Researcher: The binder covers a largely helical surface of an Enterococcus MerR family transcriptional regulator, where aromatic side chains lie among acidic ones.

The target is: MNISEVSKAVGVPQETLRYYEKIAILPKIDRSKGGLRKYKQSDLEWISFVKTMRTVGTPIDSLKEYYDCCNKGNISECKAFIEFQKNELELKRNEIETALTILNEKIKIYE

The starting design, a 94-residue minibinder, is: SEEEDAGLSPEEREAKDMASIGRLIRLQRFMRAFARDLYAELAARGFTREQAARRIEEDQGPAFALLFRMFRRIFRSLSPKNQALALRLLRADQ

Computed backbone of the complex, before any changes:
Amino acid sequence: MNISEVSKAVGVPQETLRYYEKIAILPKIDRSKGGLRKYKQSDLEWISFVKTMRTVGTPIDSLKEYYDCCNKGNISECKAFIEFQKNELELKRNEIETALTILNEKIKIYE
Amino acid sequence: SEEEDAGLSPEEREAKDMASIGRLIRLQRFMRAFARDLYAELAARGFTREQAARRIEEDQGPAFALLFRMFRRIFRSLSPKNQALALRLLRADQ
């Protein structure tokens, strides 16, 4: 797949895909004849993961650390990263749930 | 991160440092709980404290190394003033 097709498929702007490659958060993307980028299905899966984690606030440097751990095959490191990020998201979810509870009670005041 | 800091106002950078300090405190709590749970599991299996420490180093040494590297990276991204603040808050969280 070319960069335009990938951008549409994963919902990430082409400039953002080029930026991810520049900062080495993506694997080295193969080039076809003419020098055009040629993405694999595994690249799309990784880009989708990065998009999701970025949307929920995971820092880029953290994702670069995780990418390096995955490439080196350090299973316990990769698991520790995922467990910490999951814990971070669970804490955020709890904060959001608390805020929604407060707002629901305030709405009742104005009824 | 270095790329995330580009073009930030002093106020935006300070807000980012405060969020990073919060992340450091939560990472410290996570590491503490992770270690506690590992020791509790091994104790339930009949390991002494010393035996558990050796088993955890063998099985989870790389995991702790990653978590410490993450901690160090976040800490080093802070201004010197906010590094001092982070240390005070981390000590108080123990």

How do they meet?

Modeller: The binder's second and third helices cover target F81 and F84 and place arginines against E65, E77 and E88, while its first helix reaches target Y19, I23 and R54. These structures and all effects on binding are computed predictions, not measurements. Each variant is compared with the parent, the best design so far.

Researcher: What does A33Q do? Binder A33, on helix 2, has no steady contact with the target.

Modeller: It is predicted to be harmless. Q33 also stays clear of the target, and the parent is kept.

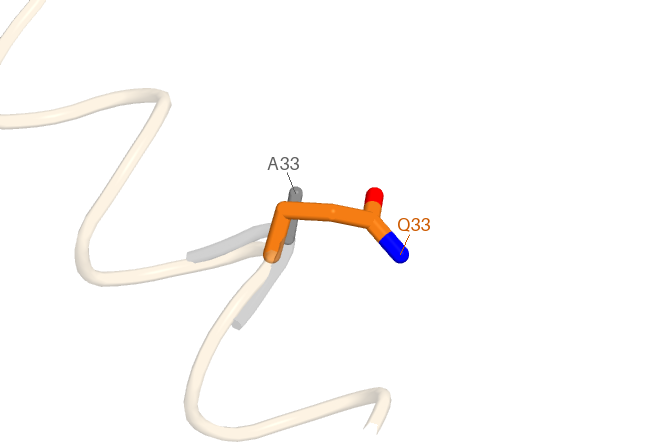
Binder A33Q, with the old side chain gray and the new one orange; target residues, blue in these close-ups, are too distant to appear here. Throughout, dashed lines are the polar contacts of just the one model drawn; the description keeps to bonds found in a majority of the models.

Researcher: What about D59M with R69Y, on helix 3? Binder D59 grazes target S76, and R69 forms salt bridges with target E65 and E77.

Modeller: The predicted effect is strongly negative, and the binder has no reliable placement. Tyrosine cannot replace a positive charge between two glutamates, which is a plausible cause, though D59M may contribute.

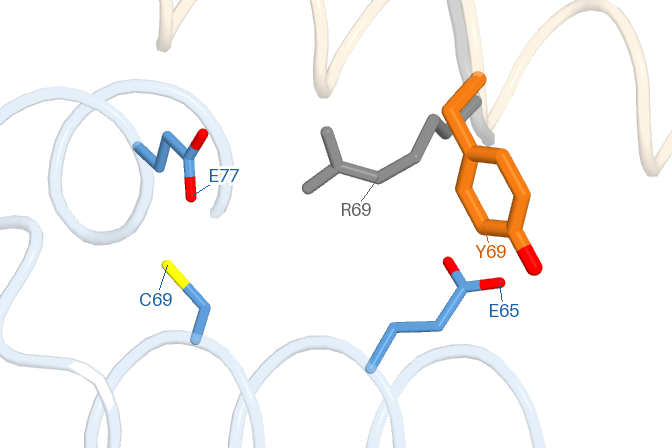
Binder R69Y beside target E65, C69 and E77.

Researcher: And P62A? That binder proline in helix 3 rests against target E77.

Modeller: The predicted effect is neutral. Alanine keeps the contact, so the ring seems dispensable. The parent stays.

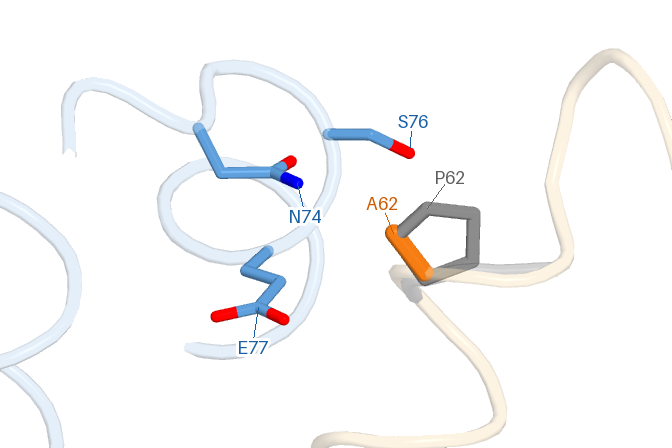
Binder P62A with target N74, S76 and E77.

Researcher: E2K reverses a charge on binder helix 1, where E2 has no lasting target contact. Does it matter?

Modeller: It is predicted to be harmless and is not adopted. The lysine finds no steady partner either.

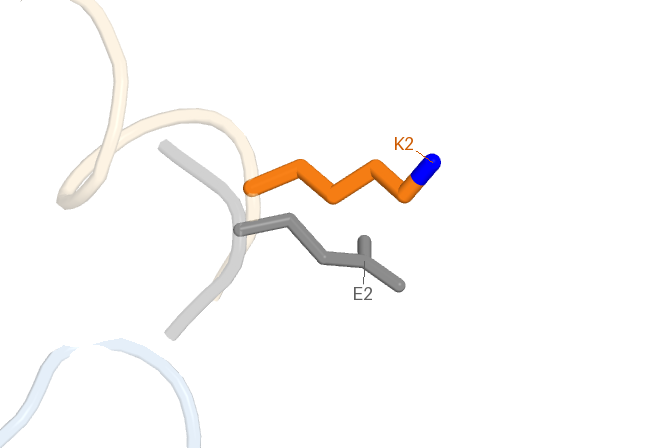
Binder E2K, with no target residue near enough to draw.

Researcher: Take R26Y with L66M. Binder R26 pairs with target E88 and touches L91; binder L66 lies against target E65, E77, A80 and F81.

Modeller: Together they are predicted to be very harmful, leaving the binding arrangement uncertain. Losing the salt bridge could be responsible, as could a more flexible side chain at a central position; this variant cannot separate them.

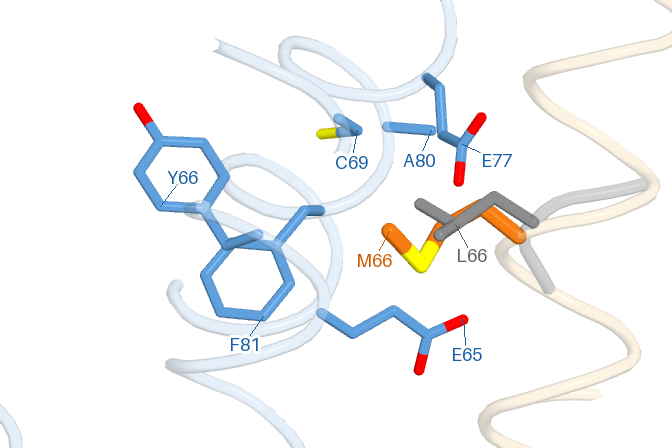
Binder L66M among target E65, Y66, C69, E77, A80 and F81.

Researcher: How about E2D with Y39F? Neither binder residue, on helices 1 and 2 respectively, steadily touches the target.

Modeller: No real change is predicted. Both conservative replacements remain off the interface, and the parent stands.

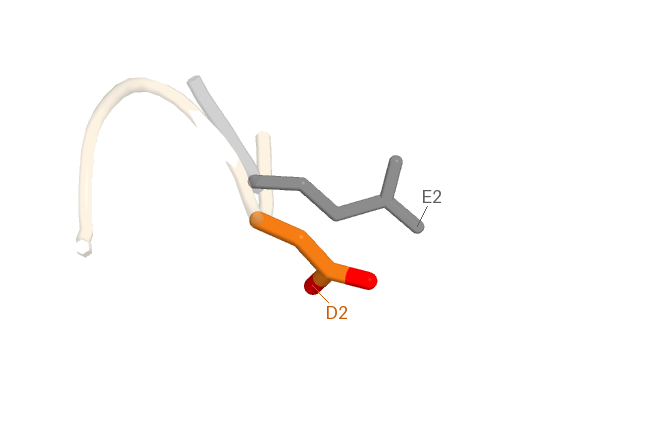
Binder E2D, with no target residue within drawing range.

Researcher: What happens with R23I? Binder R23, on helix 2, lies against target P59 and forms a salt bridge with E88.

Modeller: That mutation is predicted to be harmful. Isoleucine still meets P59 but loses E88, suggesting that a short, nonpolar side chain covers too little of this site.

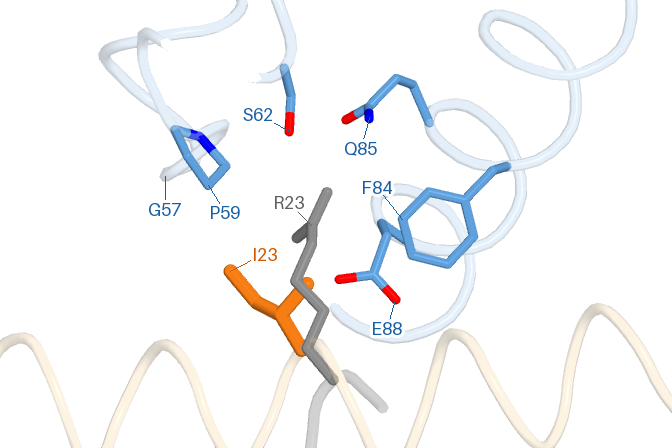
Binder R23I near target G57, P59, S62, F84, Q85 and E88.

Researcher: And F34Y with L66I? Binder F34, on helix 2, only brushes target E83, while L66 has its contacts around target F81.

Modeller: The predicted effect is negative. Y34 still just brushes E83. Binder I66 touches target E65, C69 and E77 but loses A80 and F81. Branching near the backbone may keep it from that hydrophobic patch, though F34Y is not ruled out.

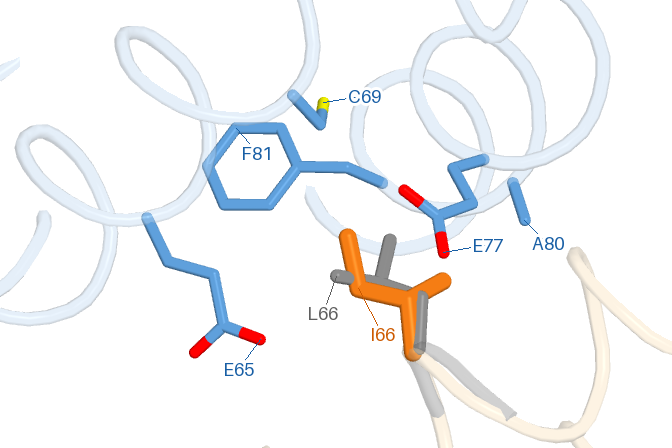
Binder L66I with target E65, C69, E77, A80 and F81.

Researcher: Consider F34M with A63L. Binder F34 has that marginal contact with target E83, and A63, on helix 3, sits against target S76.

Modeller: This pair is predicted to be severely harmful, with no dependable docked structure. Leucine may crowd a close approach between helices, or losing F34 may disturb the binder's own packing.

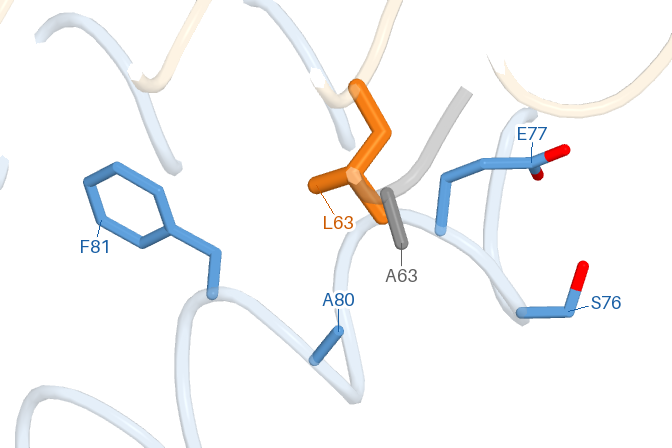
Binder A63L facing target S76, E77, A80 and F81.

Researcher: What if R23I comes with A63M? The old binder residues contact target P59 and E88, and target S76, respectively.

Modeller: The predicted effect is negative. Binder I23 touches target P59 and F84 without the salt bridge, and M63 reaches target S76 and A80. Binder M70 gains target E65, while binder P62 loses E77. R23I is unfavorable alone, so A63M need not be to blame, but it offers no rescue.

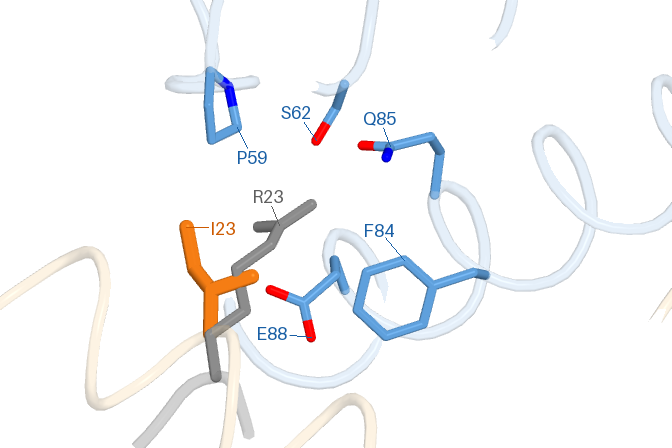
Binder R23I with target P59, S62, F84, Q85 and E88.

Researcher: Is anything changed by L27M? Binder L27, on helix 2, leans on target F84.

Modeller: It is predicted to be harmless. Methionine keeps that contact, so either nonpolar side chain appears to serve. The parent retains leucine.

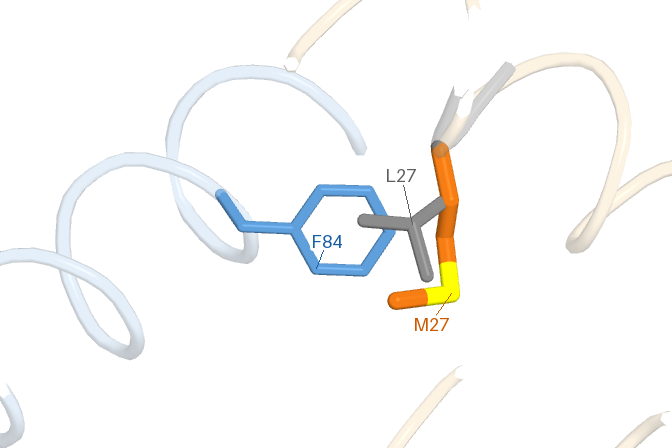
Binder L27M against target F84.

Researcher: What about L66F, replacing the binder leucine that meets target E65, E77, A80 and F81?

Modeller: L66F is predicted to be helpful, and this variant becomes the parent. The ring contacts target E65, C69, E77 and F81. Binder R73 gains a hydrogen bond to target S62, while binder P62 loses E77. The larger ring probably fills the space better, reaching C69 while keeping the F81 contact that isoleucine loses.

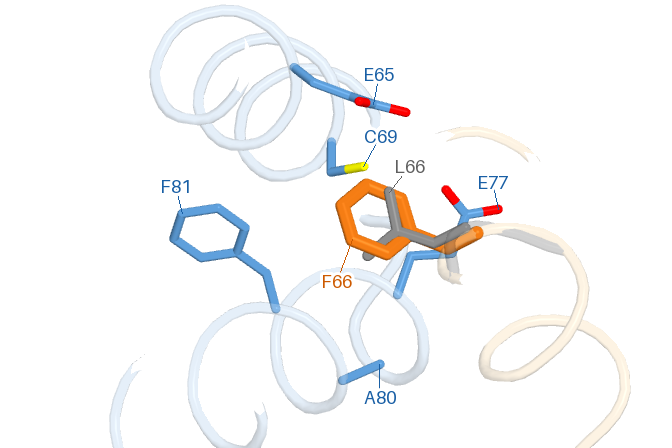
Binder L66F among target E65, C69, E77, A80 and F81.

Researcher: Then F66H with L67M? Binder F66 has those contacts, and its neighbor L67 covers target A80.

Modeller: The predicted effect is heavily negative, and the complex cannot be modelled with confidence. Histidine is smaller and more polar, perhaps a poor match for target C69 and F81, but L67M could share responsibility.

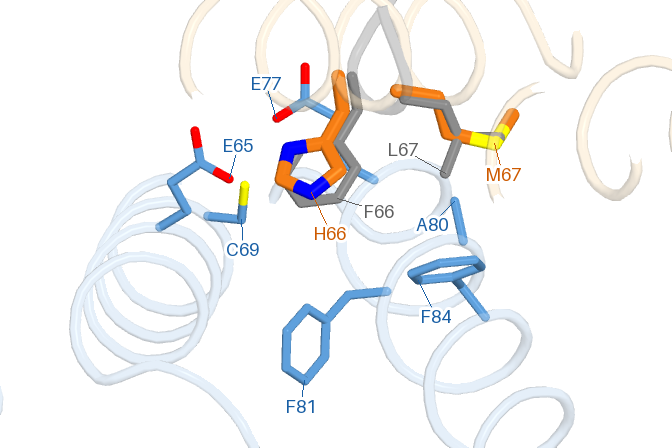
Binder F66H and L67M with target E65, C69, E77, A80, F81 and F84.

Researcher: How does E3A with R23Y fare? In this parent, binder E3, on helix 1, has no steady target contact. Binder R23 touches target P59 and F84, hydrogen-bonds to Q85 and pairs with E88.

Modeller: The pair is predicted to be helpful, and both mutations carry forward. Binder A3 touches target I23. Binder Y23 lies against target P59, S62, F84 and E88, with hydrogen bonds to S62 and Q85. Binder F66 adds target Y66, and binder M70 adds target S62. In exchange, binder R73 loses its hydrogen bond to S62, and binder E4 loses target R54 and sits near the like-charged D61. Tyrosine plausibly offers the reach and polar tip that isoleucine lacks, making up for the E88 salt bridge, but the gain cannot be assigned to either mutation alone.

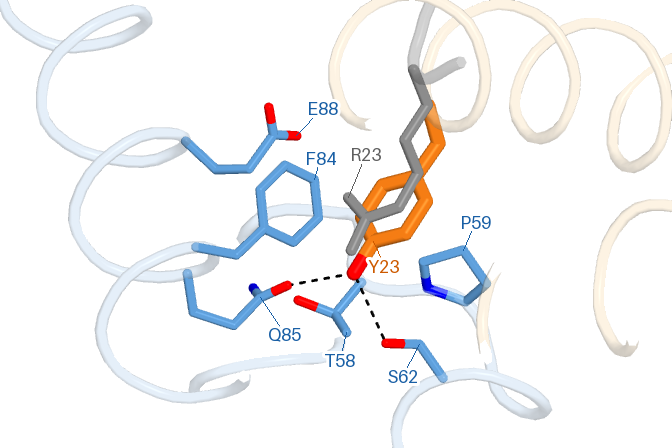
Binder R23Y with target T58, P59, S62, F84, Q85 and E88.

Researcher: And F30L with P62K? Binder F30, on helix 2, spans target E83, F84 and N87; binder P62 now only skims target N74, S76 and E77.

Modeller: They are predicted to be very harmful. L30 keeps only F84, and K62 remains peripheral. A new backbone hydrogen bond from binder A3 to target Y19 does not compensate. Lost ring coverage is the likelier cause, although P62K is not tested alone.

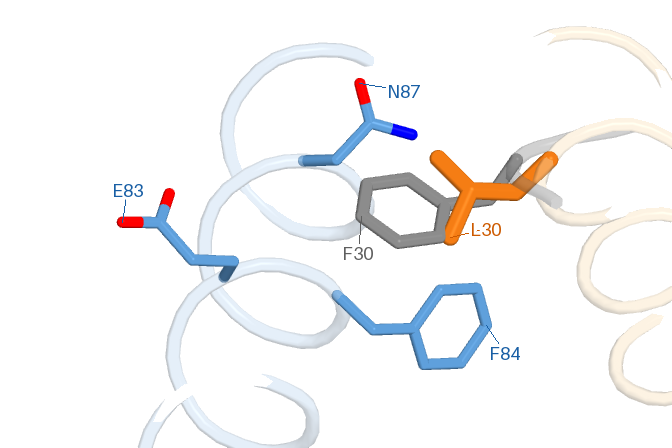
Binder F30L against target E83, F84 and N87.

Researcher: What does M18Q do? Binder M18, on helix 2, makes no consistent target contact.

Modeller: The predicted effect is neutral. Glutamine makes none either, and the parent is unchanged.

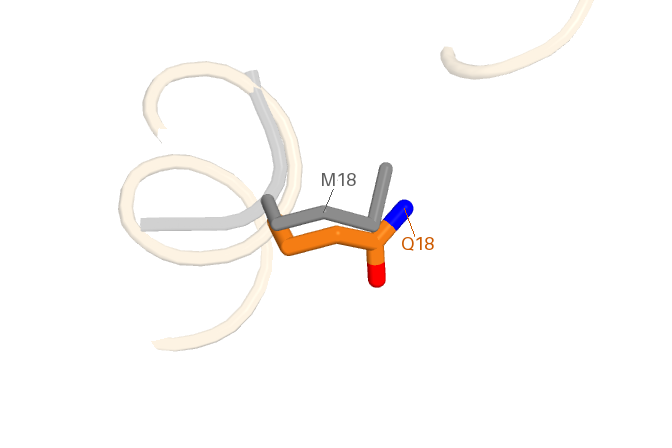
Binder M18Q, with no target residue close enough to show.

Researcher: Which design comes out best overall?

Modeller: The one carrying E3A, R23Y and L66F. It is predicted to be far better than the start, with a confidently modelled interface.

Its sequence is: SEAEDAGLSPEEREAKDMASIGYLIRLQRFMRAFARDLYAELAARGFTREQAARRIEEDQGPAFAFLFRMFRRIFRSLSPKNQALALRLLRADQ

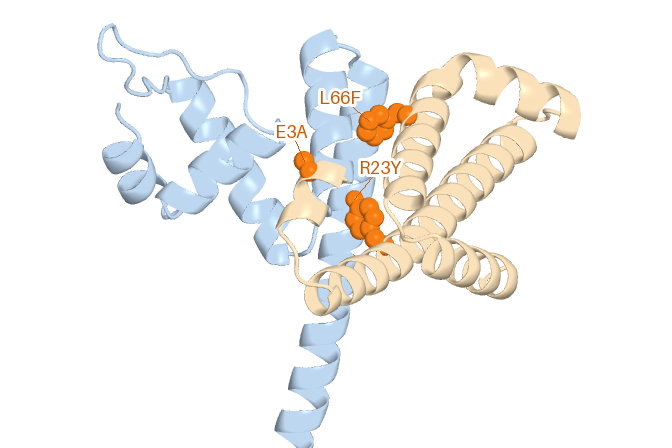
The final complex, with the target pale blue, the binder pale orange and the side chains that differ from the start as orange spheres.

Researcher: So what does this target want from a binder?

Modeller: The predictions favor aromatic rings over its hydrophobic patches: phenylalanine at binder 66 against target C69 and F81, phenylalanine at 30 across target E83, F84 and N87, and tyrosine at 23, bonding to target S62 and Q85, supported only in combination with alanine at 3. Nonpolar binder residues 27, 67 and 70 complete the packing. Around them, binder R26, R69 and R73 match the acidic target residues E88, E77, E65 and D68.

The predictions disfavor isoleucine at binder 23. With less certainty, since these mutations come in pairs, they argue against replacing R26 or R69 with tyrosine, shrinking F30, enlarging A63, or putting isoleucine, methionine or histidine at 66. The mutations tried away from the interface make little predicted difference.